# Minibinder mutations at a tryptophan site on an NRDE family protein

A tryptophan on a helix distinguished the binding site of the target, an NRDE family protein from Pseudomonadota. Nearby lay a phenylalanine and loops bearing several basic residues.

Target sequence: MCLIVFSWRPEHTTRLVLLANRDEFYERPTEAMGWWQTQPDLLAGRDLRGGGTWLGVTRQGRFAALTNFRDGRAPKPPADAPSRGVLVTGFLDARQQPMSYLREIEHQGAAYAGFNLLAADFAAGELAWYGNRAAHGPVPVEPGMHALSNALLDTPWPKTEHRRQALHEALQNEASDDELLALMRDSARADPALLPDTGVAAAWERMLSAAFIAEPTYGTRCTTLLKVMADGEVRVTEVVYDGGDSARRDFDFRIS

Starting 63-residue minibinder: QKKLSKEQLDKLIKEAIPMDDDDIMELFMRALAENGVDGGDSIEELMKQFTEFMKQVEEARKQ

In silico complex, binder last:
Amino acid sequence: MCLIVFSWRPEHTTRLVLLANRDEFYERPTEAMGWWQTQPDLLAGRDLRGGGTWLGVTRQGRFAALTNFRDGRAPKPPADAPSRGVLVTGFLDARQQPMSYLREIEHQGAAYAGFNLLAADFAAGELAWYGNRAAHGPVPVEPGMHALSNALLDTPWPKTEHRRQALHEALQNEASDDELLALMRDSARADPALLPDTGVAAAWERMLSAAFIAEPTYGTRCTTLLKVMADGEVRVTEVVYDGGDSARRDFDFRIS
Amino acid sequence: QKKLSKEQLDKLIKEAIPMDDDDIMELFMRALAENGVDGGDSIEELMKQFTEFMKQVEEARKQ
Repeated sequence: MCLIVFSWRPEHTTRLVLLANRDEFYERPTEAMGWWQTQPDLLAGRDLRGGGTWLGVTRQGRFAALTNFRDGRAPKPPADAPSRGVLVTGFLDARQQPMSYLREIEHQGAAYAGFNLLAADFAAGELAWYGNRAAHGPVPVEPGMHALSNALLDTPWPKTEHRRQALHEALQNEASDDELLALMRDSARADPALLPDTGVAAAWERMLSAAFIAEPTYGTRCTTLLKVMADGEVRVTEVVYDGGDSARRDFDFRIS
Repeated sequence: QKKLSKEQLDKLIKEAIPMDDDDIMELFMRALAENGVDGGDSIEELMKQFTEFMKQVEEARKQ
């Protein structure tokens, strides 16, 4: 997962509107979003290389999503570092409250490569965040507009600020699902003067500064739109991109 | 410097073998920056070098 922008309004009729782009190598084997046969309450895409997922939601209203933390100056993770790919499914299969799960993960957080994890229990109206490179432990997400890429929650990168503001304006204008999804197809690169410096060459920083990436071997593989209502309705749309084409999947269920 | 040396590349391949592919991209980007390899400010050149590197990592994983 490379970019998440969302509105968290737990006291409103529309509790969550979340948009996410997964950027990845085209050759990394992936199954599109669906209900898993082995875990029939789990709605997610599947990373066939790692065996887990980057974003998922359950019929019980559990949600998690993960981004990698980018720091080109950080020490390499140990060869025996645990996979981050199980952190999402681990929460989705658990019964723990989001904060309890994230505090448990924090005990071993330093053993992982850098990540951010969002975890929610929509039946309980809870959403929390943990970054294992943050100066603090897990916290509840405050109501409002948020963005998360490959730094910490709300780190003001050009694309996070630009897309967070675009989502805010779109919601004020009662944007359709198609208009919301289109926000995440912005291929504009940031002004070179505003690029983050994460310890990699400027050409990488410029390419990674777009919300939508279309390089020959690497790019945006899917966009997810998640909407959660106060009455327990959940709507999920995944758009999968393939060589200029796209395929859309829509899911609708009520939290049980 | 336009490319990593053969010695730098061989060392990096050995480091990459046990890693997750997403972490390998960051490993490679760091190695280029540390050695002043900027691809002439061309993302196309850097991605080409990375693709060749990943091919060698996959070959080494089979051994």

All structures, and all gains or losses in binding, were computed rather than measured. Each step applied two mutations to the best design so far, called the reference.

## The hydrophobic patch and its charged border

Step 1 combined I43V and M54R. Binder Ile43 had rested against target Ala203, Trp204 and Met207, while Met54 had no stable partner. With both applied, predicted binding was reduced. Val43 no longer reached target Trp204, and Arg54 paired with target Glu27 but lay near target Arg49. Lost packing or charge repulsion may have been responsible.

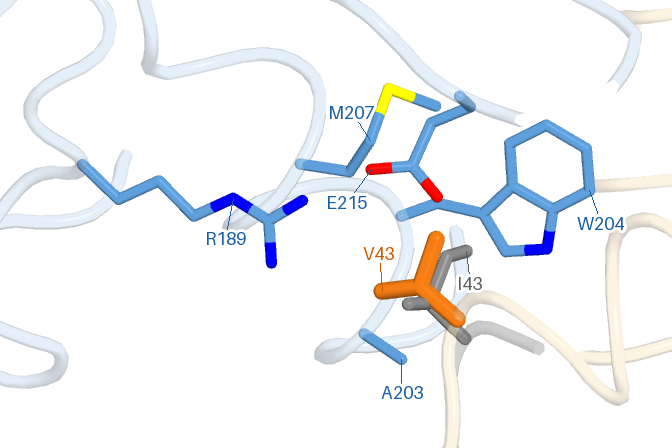
I43V, with the old side chain in gray, the new in orange, and target residues including Ala203, Trp204 and Met207 in blue. Here and below, any dashes link polar atoms that lie close in one sampled model; some don't hold up in repeat predictions, and the text doesn't count them.

Step 2 introduced D22F and E26H. Binder Asp22 had formed a salt bridge with target Arg28, close to target Glu24. Binder Glu26 had contacted the target's Arg70 and hydrogen-bonded to its backbone at Asp71 and Gly72. The mutant's computed binding was greatly diminished. No reliable binding arrangement emerged, perhaps because two bulky rings had replaced acids beside a basic surface.

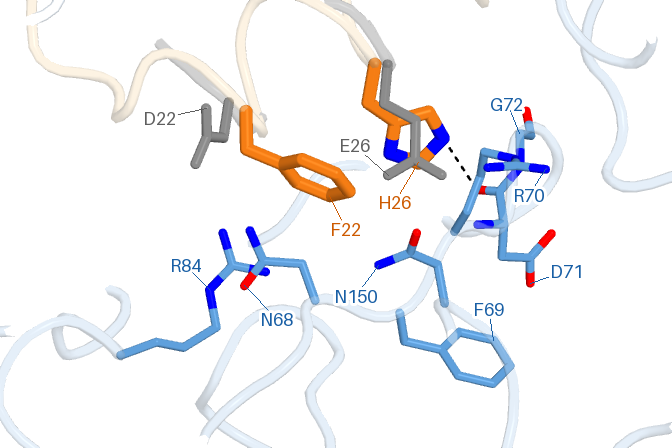
E26H and D22F near target Asn68, Arg70, Asp71, Gly72 and Arg84.

Step 3 tested E15Y and D22A, replacing binder acids that had paired with target Lys76 and Arg28, respectively. With these in place, the binder was predicted to underperform the reference. Tyr15 still lay against target Lys76, and Ala22 only grazed target Asn68 and Arg84. Poorer charge complementarity was a plausible cause.

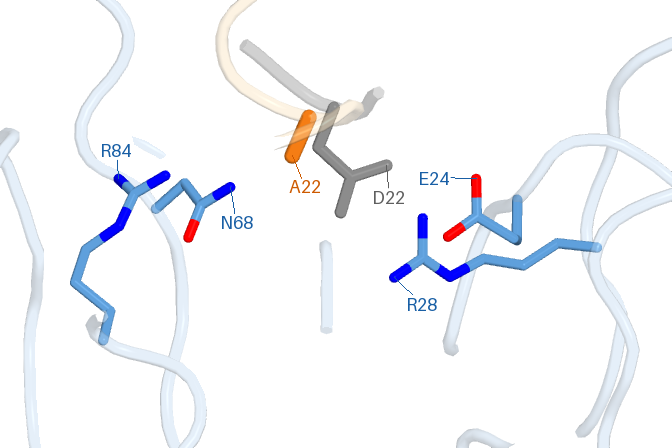
D22A among target Glu24, Arg28, Asn68 and Arg84.

Step 4 made D20T and D21Q, where the binder's aspartates had formed salt bridges with target Arg28 and Arg49, respectively. With this pair applied, modelled binding was sharply reduced. The binder shifted, leaving Thr20 without a steady partner and Gln21 brushing target Ala201 to Ala203. Binder Asp22 and Glu26 also lost polar contacts, suggesting that one or both replaced acids had helped orient the binder.

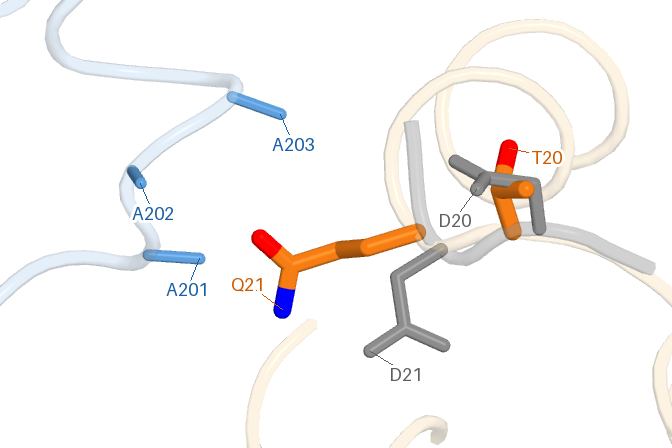
D21Q and D20T near target Ala201, Ala202 and Ala203, with the old binder superposed on the new pose.

Step 5 paired M29I with E58D. Binder Met29 had nestled against target Val200 and Trp204, whereas Glu58 had scarcely reached target Arg49. In this mutant, expected binding was greatly diminished. The complex could not be modelled with confidence. Branched isoleucine may have fitted poorly where flexible methionine had lain, although its effect was not isolated.

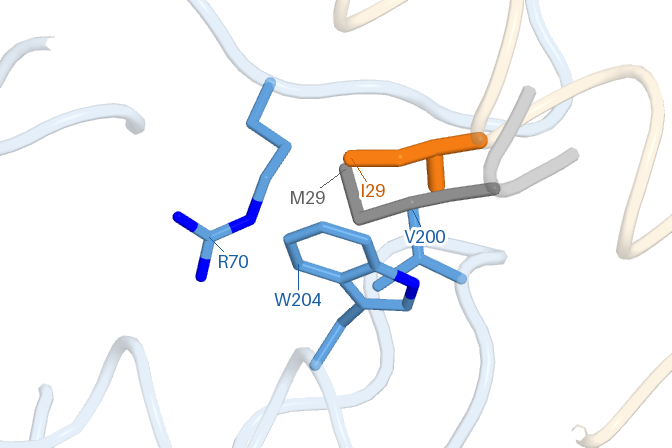
M29I beside target Arg70, Val200 and Trp204.

## The target loop around Gly72

Step 6 introduced R30Q and L46A. Binder Arg30 had touched target Gly72 and hydrogen-bonded to the backbone of target Ala74, while Leu46 had leaned on target Trp204. With both in place, the binder fell behind the reference in predicted binding. Gln30 kept arginine's contacts and added a backbone bond to target Asp71. Ala46 still met the tryptophan, but nearby packing rearranged and binder Asp41 lost its salt bridge to target Arg206. The small alanine was the likelier liability.

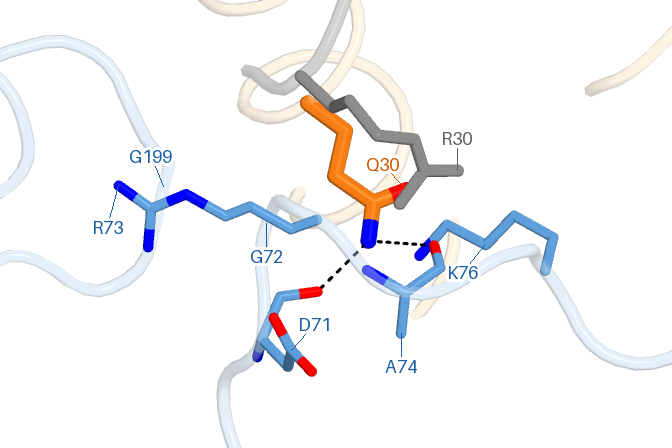
R30Q beside target Asp71, Gly72 and Ala74.

Step 7 combined R30Y and I43D, altering the same loop-binding arginine and the isoleucine that had covered target Ala203, Trp204 and Met207. With these applied, computed binding was reduced. Tyr30 contacted target Asp71, Gly72 and Val200. Asp43 gained a salt bridge to target Arg189, but left target Trp204 and sat near target Glu215. A charge may have been a poor exchange for hydrophobic cover.

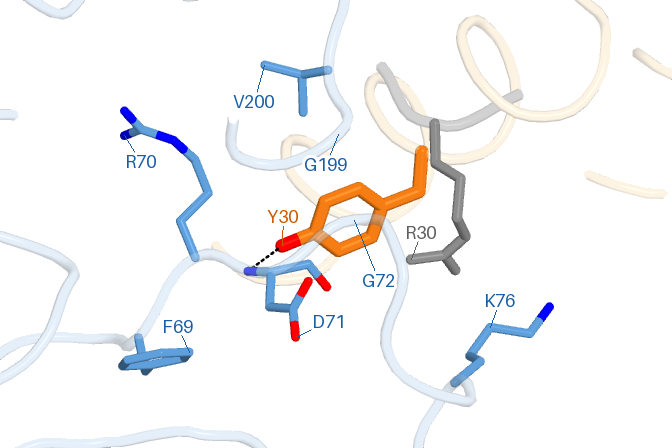
R30Y near target Asp71, Gly72 and Val200.

## The surface spanning target Phe25, Trp204 and Thr217

Step 8 made F50L and T51D in the binder's third helix. Phe50 had rested on target Phe25, and Thr51 had only skimmed target Thr217. The mutant's predicted binding was greatly enhanced, and it became the reference, carrying both mutations forward. Leu50 reached both target Phe25 and Trp204, Asp51 settled against target Thr217, and binder Met54 gained contact with target Phe25, although binder Asp22 lost its salt bridge. The smaller leucine may have let the helix seat more closely, but neither mutation was tested alone.

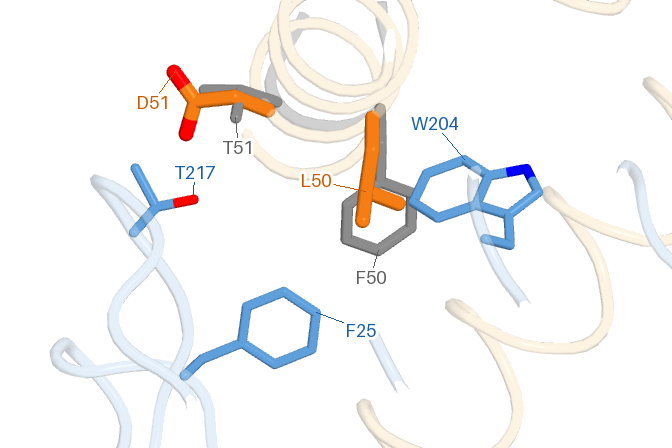
F50L and T51D with target Phe25, Trp204 and Thr217.

Step 9 tested D38M and L46I. Binder Asp38, in a loop, had lightly touched target Ala201, and Leu46 had lain against target Trp204. With these in place, the binder was expected to underperform the reference by a wide margin. Its placement became uncertain. Branching close to the backbone at position 46, or loss of the loop aspartate, may have disturbed the local structure.

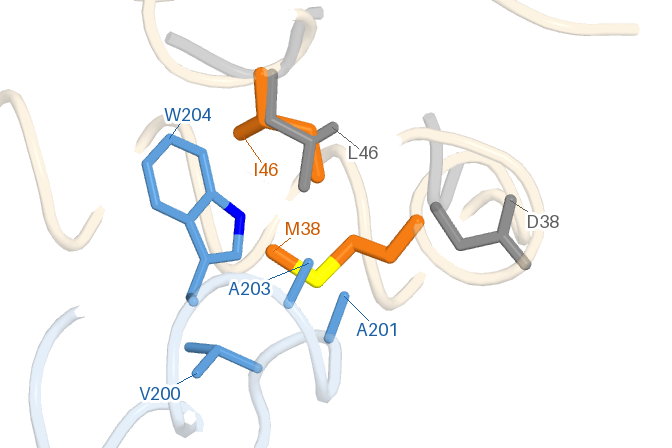
L46I and D38M near target Val200, Ala201, Ala203 and Trp204, with the variant superposed on the earlier pose.

Step 10 introduced L46W and L50I. Both binder leucines had contacted target Trp204, and Leu50 also target Phe25. With the mutations applied, modelled binding was strongly reduced. The binder docked differently, with Trp46 against target Phe25, Trp204, Met207 and Tyr218, and Ile50 retaining only target Trp204. The large indole ring possibly could not fit the earlier arrangement.

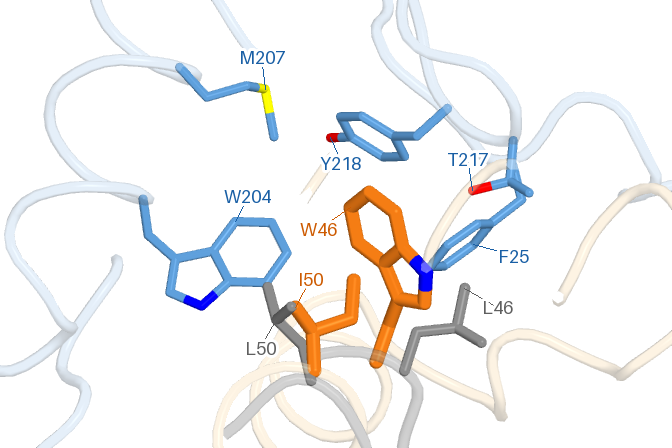
L46W and L50I among target Phe25, Trp204, Met207 and Tyr218, with the old binder superposed on the new pose.

Step 11 paired L50Y with D51N. Binder Leu50 had bridged target Phe25 and Trp204, and Asp51 had met target Thr217. This mutant's computed binding was greatly diminished. Tyr50 touched only target Phe25, while Asn51 kept its contact and added a hydrogen bond. Like the original phenylalanine, tyrosine missed the tryptophan, suggesting that an aromatic ring suited position 50 less well than leucine.

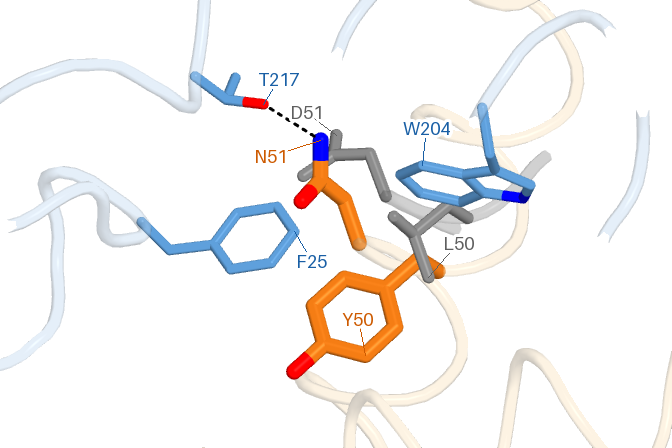
L50Y and D51N with target Phe25, Trp204 and Thr217.

Step 12 made L46F and D51T, at binder positions that had faced target Trp204 and Thr217, respectively. With both in place, the binder was predicted to fall far short of the reference. No dependable complex was obtained. Because the starting design had accommodated Thr51, crowding by Phe46 seemed the likelier reason.

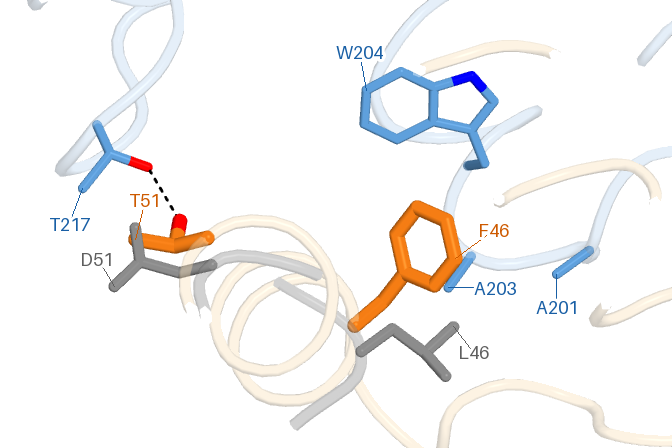
L46F and D51T near target Ala203, Trp204 and Thr217.

## The target loops at Val200, Asp71 and Arg84

Step 13 combined A33M and L46I. Binder Ala33 had sat against target Val200, and Leu46 against target Trp204. With this pair applied, expected binding was sharply reduced. The binder could not be placed reliably. The resemblance to step 9 cast suspicion on Ile46, although methionine may also have been too large for position 33.

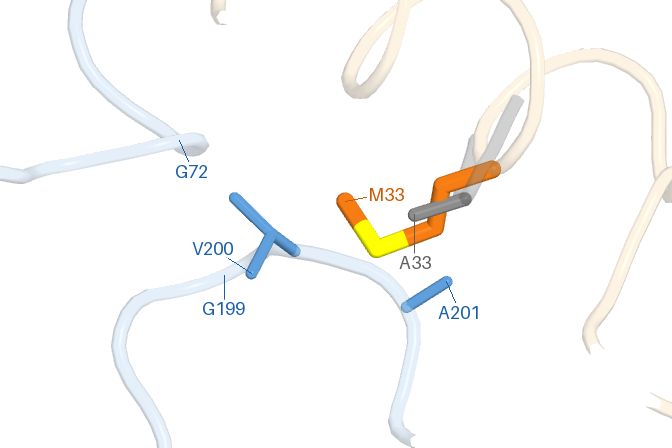
A33M near target Gly72, Gly199, Val200 and Ala201.

Step 14 tested A33V and E58K. Binder Ala33 had contacted target Val200, and Glu58 had grazed target Arg49. The mutant's modelled binding was greatly diminished. Val33 touched target Val200 and Ala201, and Lys58 formed a salt bridge with target Glu27. These added contacts did not explain the loss.

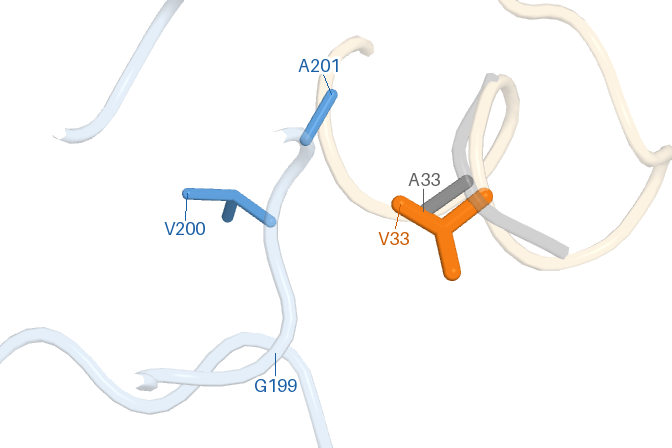
A33V beside target Gly199, Val200 and Ala201.

Step 15 introduced E26L and R30Q. Binder Glu26 had lain along target Arg70 and hydrogen-bonded to the target backbone at Asp71 and Gly72, while Arg30 had bonded to it at Gly72 and Ala74. With these in place, the binder was predicted to outperform the reference, and both mutations were carried forward. Leu26 rested on target Asp71, and Gln30 preserved arginine's backbone bonds. Glutamate's hydrogen bonds thus appeared dispensable, perhaps because leucine avoided the cost of partly burying a charge. The two mutations' contributions could not be separated.

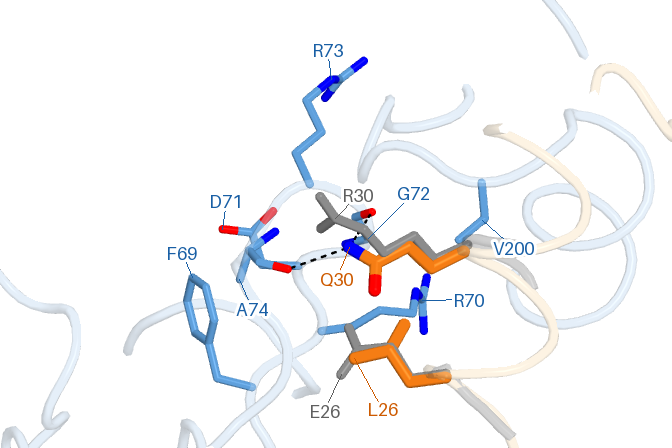
R30Q and E26L beside target Arg70, Asp71, Gly72 and Ala74.

Step 16 paired D23N with I43M. Binder Asp23 had formed a salt bridge with target Arg84, and Ile43 had covered target Ala203, Trp204 and Met207. With both applied, computed binding was strongly reduced. Met43 kept the same partners, but Asn23 offered the arginine only a hydrogen bond, and binder Asp20, Asp21 and Asp22 lost contacts with target Arg28, Phe25 and Asn68, respectively. Removing the charge may have unsettled the whole acidic stretch.

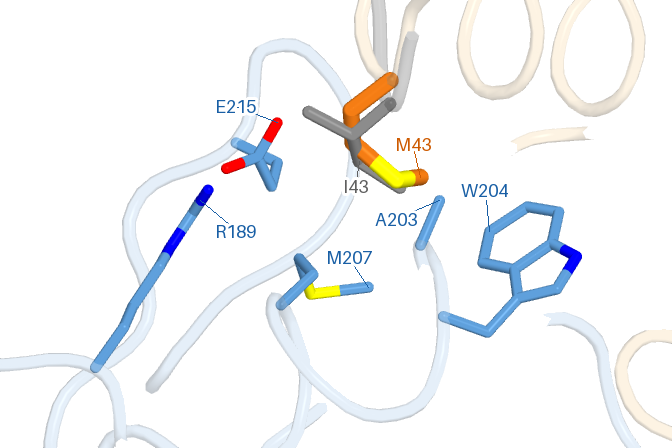
I43M among target Ala203, Trp204 and Met207.

## The interface as a whole

The best design came from step 15 and carried E26L, R30Q, F50L and T51D. Its interface was modelled with confidence, and its predicted binding far exceeded that of the starting design.

Final sequence: QKKLSKEQLDKLIKEAIPMDDDDIMLLFMQALAENGVDGGDSIEELMKQLDEFMKQVEEARKQ

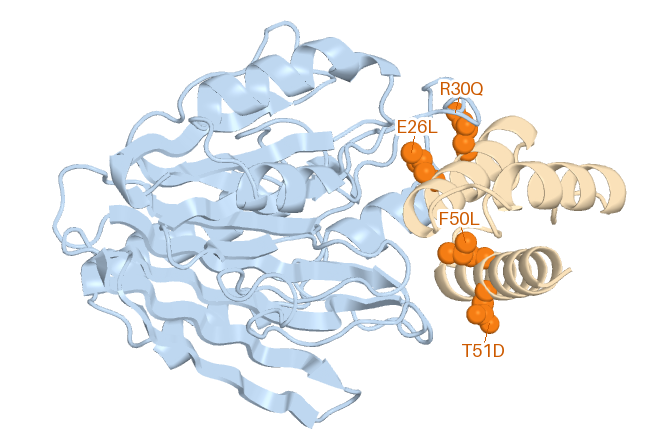
The final complex, with the target in pale blue, the binder in pale orange, and side chains that differ from the start as orange spheres.

The predictions favored a binder that covered target Trp204 and Phe25 with medium-sized hydrophobic side chains. Binder Met29, Ile43, Leu46 and Met47 surrounded the tryptophan, Met25 and Met54 met the phenylalanine, and Leu50 joined the two, with neighboring Asp51 against target Thr217. Around this core, they favored binder acids at positions 15, 20, 21 and 23, opposite target Lys76, Arg28, Arg49 and Arg84, along with Asp22 beside target Asn68. At the target's Asp71 to Ala74 loop, they preferred binder Leu26 for packing together with Gln30 for backbone hydrogen bonds.

Since mutations came in pairs, the cautions for single positions remained inferences. The predictions disfavored designs that neutralized the binder's Asp20 to Asp23 stretch, enlarged Ala33, put an aromatic ring at position 46 or 50, or reshaped Met29, Ile43, Leu46 or Leu50, even conservatively. Side-chain shape and matching charge appeared to matter more than added contacts.